Biochemist: A tryptophan in a loop near the N terminus stands out in this target, a deazaflavin-dependent nitroreductase family protein from Mycobacteriaceae.

The target sequence is: MPDESPSAEYRWAPPDLDELKKSAVGDAPSSTAINDDTIQQFRANNGAIVQGLFAGMRGLLLHTVGAKSGAPRVTPLYRFDFEERWHVVGADGGSPKAPAWVHNLRAVTQACVEVGSNTGTGTTIHEVRVRELSEPERRRVWNALRQEIPHVDRFQANTKRVIPIFELSRA

The starting 81-residue minibinder is: DDDDDDDDDDDDILSQFLPMFENADELEEKLSENLEEAKNPEEYKKLEKLFLGGLQFLIKKGADEKIIDEFLDAIKDVARR

A model of the two together, with the target as the first chain:
Amino acid sequence: MPDESPSAEYRWAPPDLDELKKSAVGDAPSSTAINDDTIQQFRANNGAIVQGLFAGMRGLLLHTVGAKSGAPRVTPLYRFDFEERWHVVGADGGSPKAPAWVHNLRAVTQACVEVGSNTGTGTTIHEVRVRELSEPERRRVWNALRQEIPHVDRFQANTKRVIPIFELSRA
Amino acid sequence: DDDDDDDDDDDDILSQFLPMFENADELEEKLSENLEEAKNPEEYKKLEKLFLGGLQFLIKKGADEKIIDEFLDAIKDVARR
């Protein structure tokens, strides 16, 4: 008790789990707001996310066109690098519904991705070939992914859909 | 069948979150590094909002309560410092 944040002018007061759950129903930030903040950090920091829960995430920005709307979309995603190829994983935390970007990638054979610049200034856009992995390939890459992120198996266990992996390769 | 194209704004914060931490100790280390870089109370308040906002979002997306509780415990451990 004696050292309870006298050296810090502002002290965090996180809620308990029940309070957090209640606030998430009504006042949680939208996924758009979270994605926009992530994109801003990514672009400002040469492909790095530097603050918040997602700090340190190795990522890319996926550029797609909505298959229904035709509208351009930019989605920040985790990037799994395996055998010199980029991969993105359609887990969405094990949600029973596939993320919208999965449907959009299934509609194309090419897309653009934005990654940190090799010159150290900003980001660079690359055109990539898009390939959804076959089940044997998906399992092989998943086994490697599990070594980096052991809890990915929990995401797959949470859903009946097979979580897809897409390989992204430069032309 | 493809009425579910990418027009949903719910895309993929968990995909972003998926890779970063094997356990709460790594989250605690990242939190501590961000706190060391914060220079004033406004930056500390921003960091709290970013971390708790991320957890609220994960709950909205249906993340496992055990995962949420582990991360919330890590945030509470940092807050006690």

Structural biologist: That is the target's W12, which meets helices 2, 3 and 4 of the binder. Every structure and binding verdict here comes from computation, not from experiment.

Biochemist: What happens when the binder takes K45M and F51H, both in helix 3?

Structural biologist: The pair is predicted to be damaging. Originally, K45 rests on the target's Y10, and F51 on its W12, G52 and L53. The variant cannot be placed reliably, so its contacts are unknown. A polar histidine may suit that greasy patch poorly, but either change could be responsible.

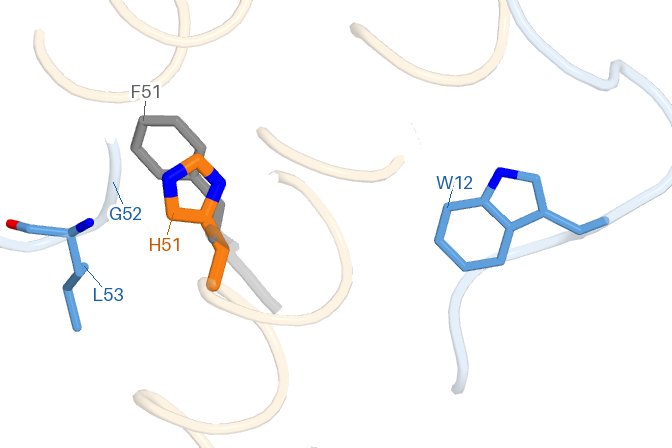
Binder change F51H beside target W12, G52 and L53, with the old side chain gray, the new one orange and target residues blue. Throughout, dashed lines are the polar contacts of just the one model drawn; the description keeps to bonds found in a majority of the models.

Biochemist: Back on the starting design, what about E48Q and Q56R?

Structural biologist: That variant is inferior by the score. In the starting helix 3, E48 hydrogen-bonds to target Y10, while Q56 lies against target L20 and A24 and bonds to S23. Arginine might be too long there, though no dependable pose emerges to show it.

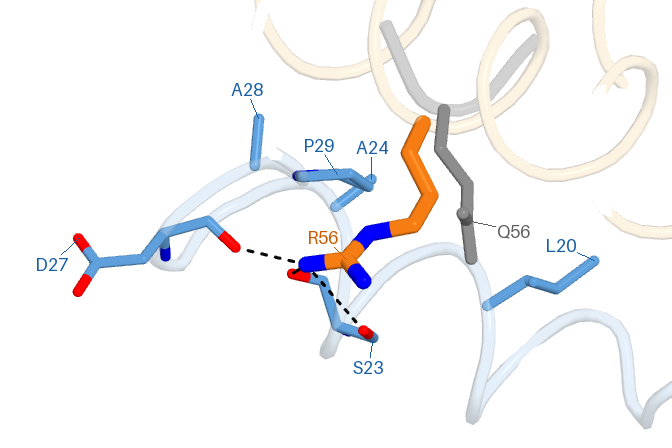
Binder change Q56R near target L20, S23 and A24.

Biochemist: And D5E in the acidic N-terminal tail, with I59E in helix 3?

Structural biologist: By the model, it is less likely to bind. D5 originally touches target K68, and I59 nestles against target L20, K21 and A24. Putting a charge on that largely nonpolar surface is a plausible cost, but the new placement is uncertain.

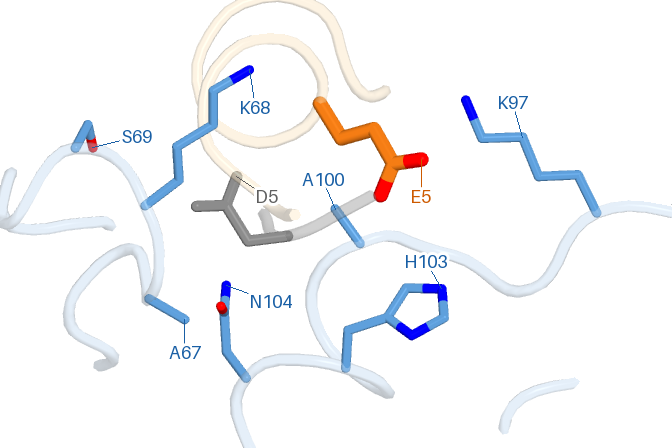
Binder change D5E near target K68, with the variant overlaid on the earlier pose.

Biochemist: Suppose we combine L27R, P41N, L47E and I68M.

Structural biologist: The combination is inferior by the score. Binder L27 and P41 only graze the target, whereas L47 leans on target Q51 and I68 on target L17. With so many changes and no trustworthy pose, the cause stays open.

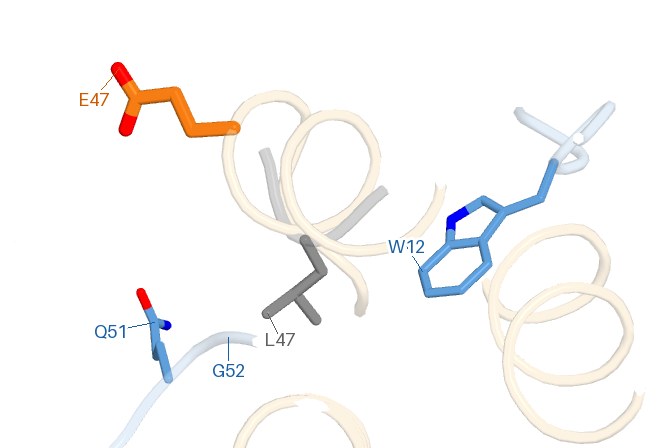
Binder change L47E near target Q51, with the variant overlaid on the earlier pose.

Biochemist: How do P19S and M20L fare in helix 1?

Structural biologist: They are predicted to be damaging together. The original P19 brushes target M57 and I149, and M20 sits against target M57 and Y78. The model again settles on no convincing arrangement, so contacts offer no explanation.

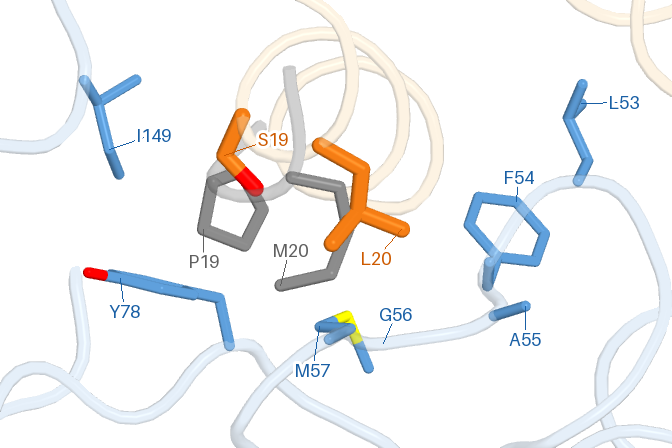
Binder changes M20L and P19S near target M57, Y78 and I149.

Biochemist: What about M20I instead, with Q16F?

Structural biologist: That is predicted to be tolerated, with no real gain. Binder position 16 shifts from target L77 to Y78, while I20 keeps target M57 but leaves Y78. The ring may make up for the shorter side chain. The starting design remains the current lead.

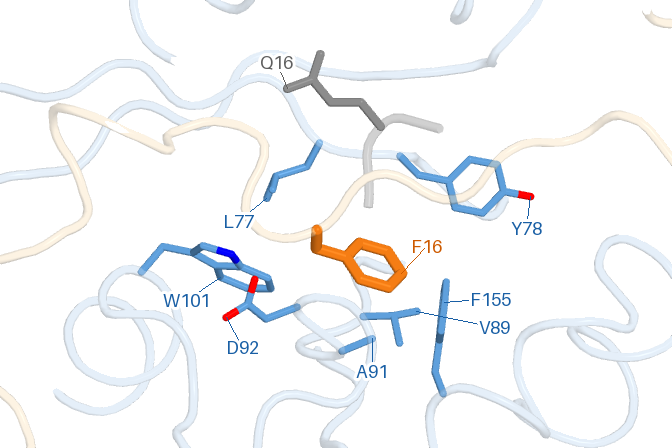
Binder change Q16F near target L77 and Y78, with the old binder overlaid on the new pose.

Biochemist: Take N34Q in helix 2 and Y44K in helix 3.

Structural biologist: This variant is superior by the score and becomes the current lead. Binder Q34 keeps its contact with target Q51 and adds a hydrogen bond to the G52 backbone, perhaps through its longer reach. K44 only skims target Y10, giving up the tyrosine's packing there and a backbone bond to target W12. The new bond may outweigh those losses.

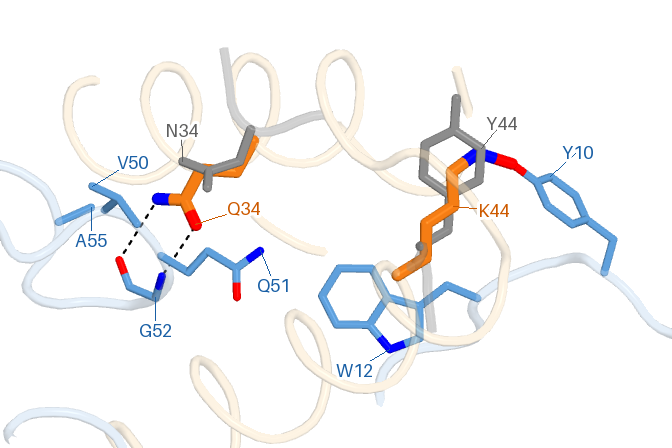
Binder changes N34Q and Y44K near target Y10, W12, Q51 and G52.

Biochemist: What do D6P and D8T do in the tail?

Structural biologist: The score is essentially unchanged, and the current lead stays. Binder position 6 grazes target R73 either way, and position 8 goes from no steady contact to brushing target R73 and A100. Such faint contacts probably count for little.

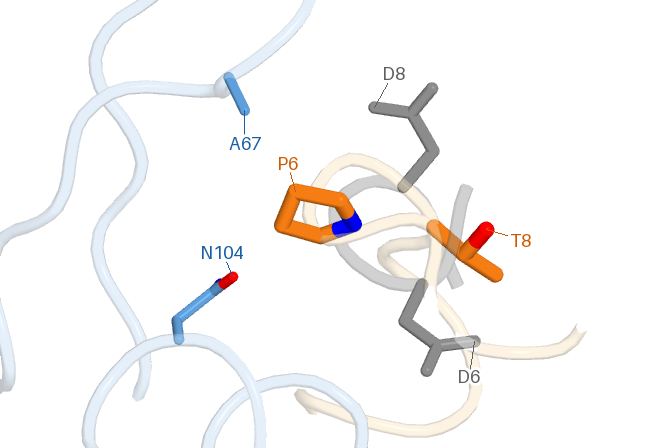
Binder changes D6P and D8T with target A67 and N104, the old binder overlaid on the new pose.

Biochemist: And P19I in helix 1, with I75V in helix 4?

Structural biologist: The model makes this one more likely to bind, so both changes carry forward. Where the proline meets target I149, I19 reaches target Y78 and F155, and its backbone bonds to target H151. Isoleucine offers a branched hydrophobic surface and frees the backbone NH that proline lacks. V75 keeps the same target partners, W12 and P14, so position 19 is the likelier contributor, though it is not isolated.

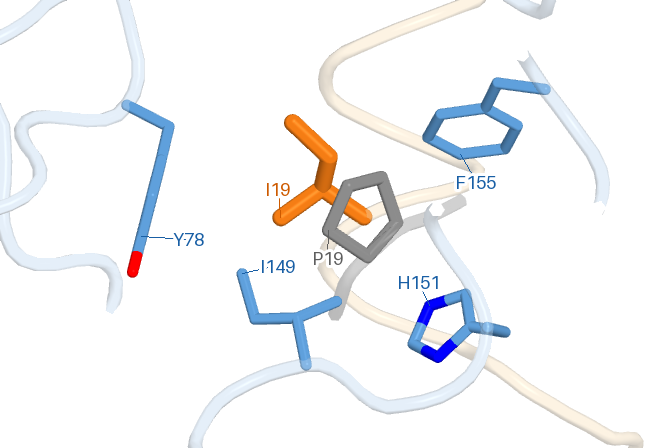
Binder change P19I among target Y78, I149, H151 and F155.

Biochemist: How about D7W, K30F and K60I?

Structural biologist: They are predicted to be damaging. The tail's D7 bonds to the backbone of target A67, K68 and S69, while tryptophan only skims that region. In helix 2, F30 trades a bond to the target's A55 backbone for packing on G52, L53 and A55. Binder position 60 has no steady partner either way. Added bulk seems a poor replacement for those bonds.

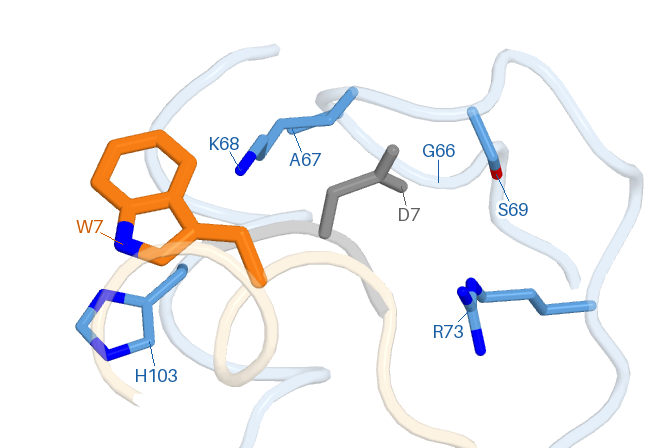
Binder change D7W beside target A67, K68 and S69.

Biochemist: Consider E22S, just after helix 1, and L52Y in helix 3.

Structural biologist: The prediction is that both are tolerated, and the current lead is kept. Binder S22 still touches target H151 and bonds to R154 through its own backbone, which needs no particular side chain. Y52 adds target P14 to the leucine's W12 and P15, without a net benefit.

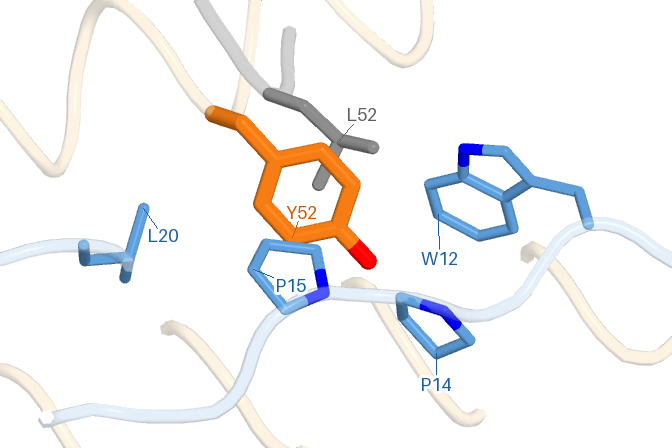
Binder change L52Y beside target W12, P14 and P15.

Biochemist: What comes of D8I, Q34K and K76Q?

Structural biologist: By the score, the variant is inferior. Binder K34 loses glutamine's packing on target Q51 and G52 and its bond to the G52 backbone, which may be the main cost. I8 grazes target R73 as before. In helix 4, Q76 stays on target P14 and even adds a bond to the P15 backbone.

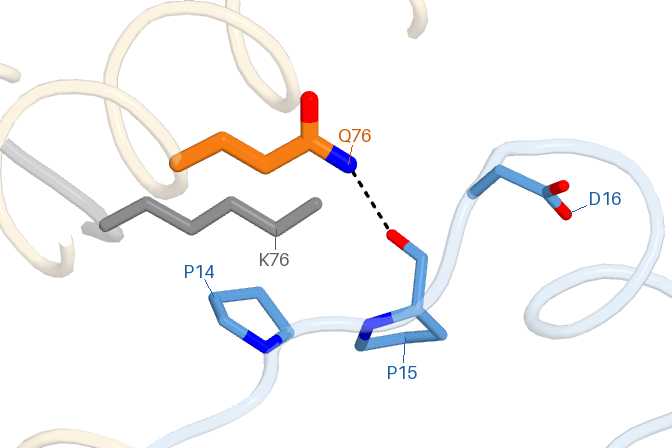
Binder change K76Q near target P14, P15 and D16.

Biochemist: Take S15E, Q16M and L18Q, all in helix 1.

Structural biologist: This variant is far superior by the score and takes over as the current lead. Binder position 15 goes from touching target D92 to bonding with the A91 and D92 backbone. M16 gives up target L77 and a bond to Y78, settling against F54, M57 and P76, a good setting for a flexible nonpolar chain. Q18 keeps target F155 and H151 and now bonds to the G93 backbone. Binder E22 also gains a salt bridge with target R154. The credit belongs to the set.

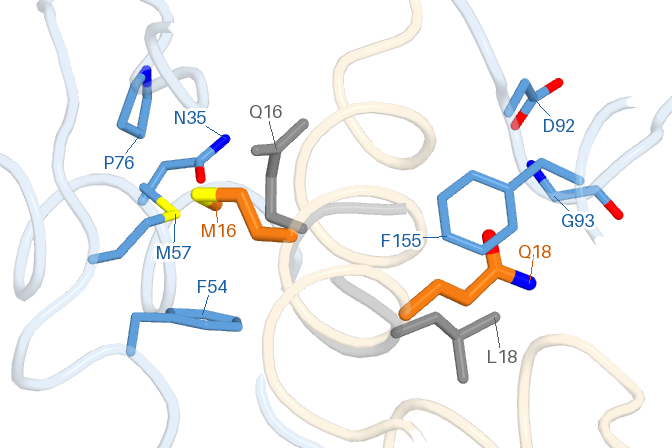
Binder changes Q16M and L18Q among target F54, M57, P76, G93 and F155.

Biochemist: What about D3H, D9Q, D12N and E65D?

Structural biologist: They are predicted to be advantageous, and all join the current lead. In the tail, Q9 turns glancing contacts into packing on target R73 and a bond from its own backbone to target N35. In helix 1, N12 retains target N35 and T75 and adds a bond to the P76 backbone, plausibly because an amide can donate where aspartate cannot. Binder H3 has no steady partner, and D65 preserves the salt bridge with target K21.

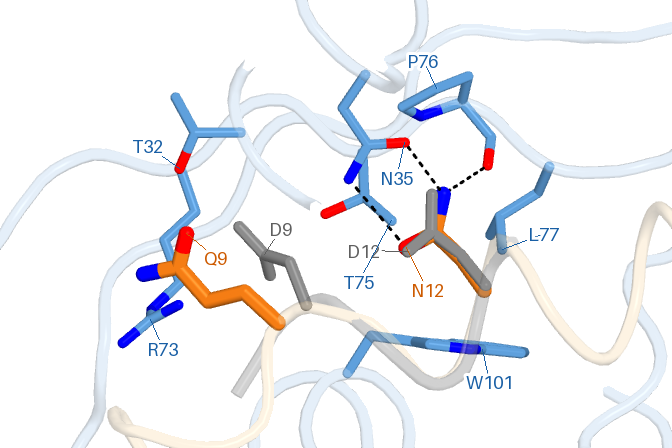
Binder changes D12N and D9Q near target N35, R73, T75 and P76.

Biochemist: And the shorter side chains of F21V and E48D?

Structural biologist: The variant is much less likely to bind, by the model. Just after helix 1, V21 loses phenylalanine's contact with target L53, and D48 keeps target W12 but misses Y10. The pose shifts, and binder Q18 and I19 lose their bonds to target H151. The shortened side chains may no longer hold the binder in register.

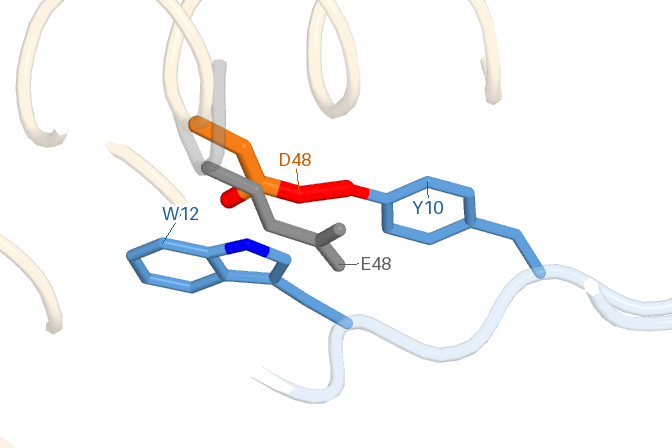
Binder change E48D beside target Y10 and W12.

Biochemist: How do K30Y and K76L compare with the current lead?

Structural biologist: They are predicted to be severely damaging. Binder Y30 retains target L53 and the A55 backbone bond and adds a bond to G52, so its own contacts do not explain the drop. L76 leaves target P14 and merely brushes P15. Elsewhere the binder loses packing on target Q51, Y10 and K21, suggesting a wider loosening.

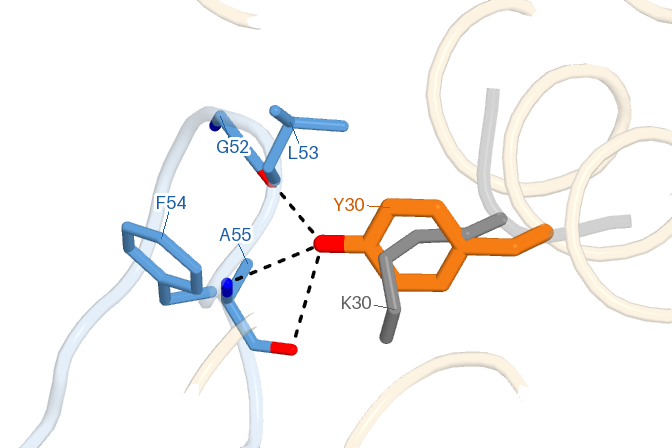
Binder change K30Y beside target G52, L53 and A55.

Biochemist: What of I13V, K49L and Q56K?

Structural biologist: The score marks it as far inferior. In helix 1, V13 keeps target I34 but loses S31 and N35. In helix 3, K56 retains target L20 and bonds to the S23 backbone, but abandons A24, D27 and A28. Binder L49, previously a lysine without steady contacts, picks up target D27 and A28, which apparently does not compensate.

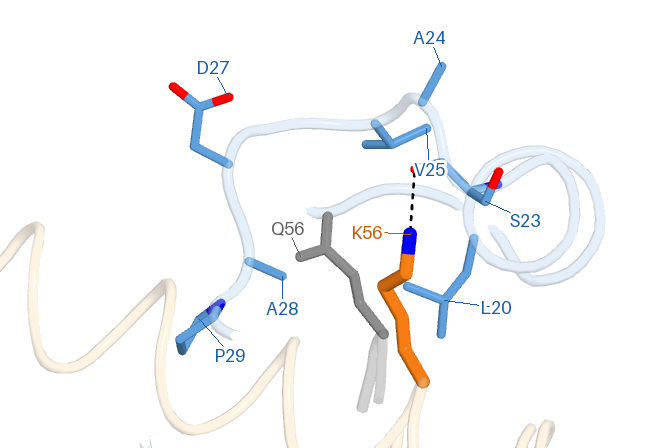
Binder change Q56K near target L20, S23, A24, D27 and A28.

Biochemist: And D6Q, D11R, E48L and L50T?

Structural biologist: By the model, it is about as likely to bind, so the current lead stands. Binder R11 replaces a like-charge encounter with target D92 by a salt bridge. However, Q6 swaps bonds to target S69 and R73 for one to S31, L48 loses target Y10, and T50 gives up packing on target Q51 and G52. Gains and losses may cancel.

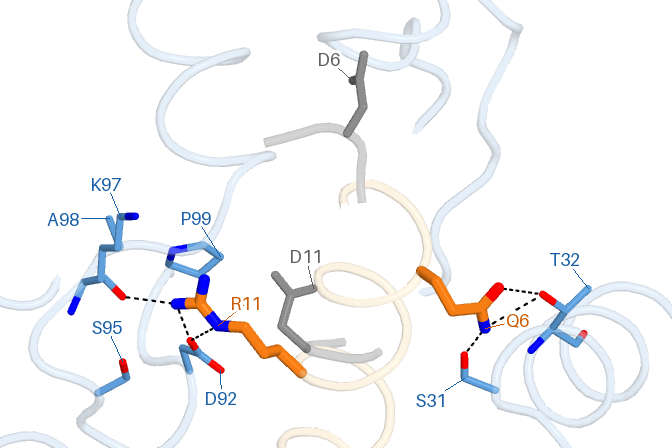
Binder changes D11R and D6Q near target S31, D92 and K97.

Biochemist: Which design comes out best overall?

Structural biologist: The one carrying D3H, D9Q, D12N, S15E, Q16M, L18Q, P19I, N34Q, Y44K, E65D and I75V. It is far superior to the start by the score, with a confidently predicted interface.

Its sequence is: DDHDDDDDQDDNILEMFQIMFENADELEEKLSEQLEEAKNPEEKKKLEKLFLGGLQFLIKKGADDKIIDEFLDAVKDVARR

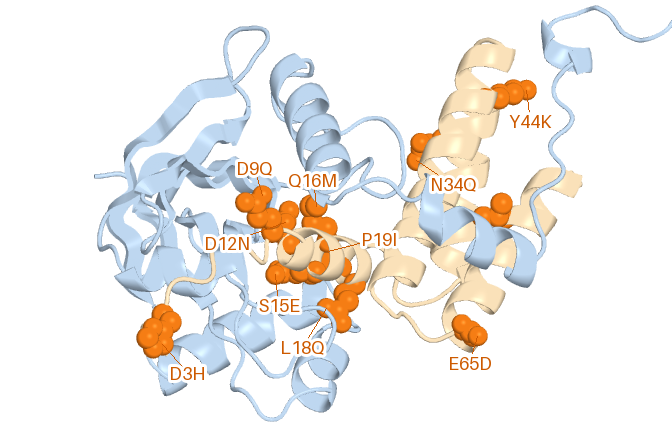
The whole final complex, with the target pale blue, the binder pale orange and side chains that differ from the start as orange spheres.

Biochemist: So what does this target want from a binder?

Structural biologist: The predictions favor nonpolar packing edged with hydrogen bonds to the target's backbone. Binder M16 and M20 cover target F54 and M57, I19 meets target Y78 and F155, and F21 and F51 meet target L53. Binder L52 and V75 flank target W12, while I59 and L72 cover target L20. For polar contacts, they favor binder N12, E15, Q18 and Q34, bonding to the target backbone at P76, A91, G93 and G52 respectively, along with Q56 by target S23 and an acid at 65 facing target K21.

They disfavor variants that shorten binder positions 13, 21 or 48, put a ring at 30, place a positive charge at 34 or 56, put an acid at 59, or replace K76. Those changes all come with others, so each warning is an inference from the modelled combinations.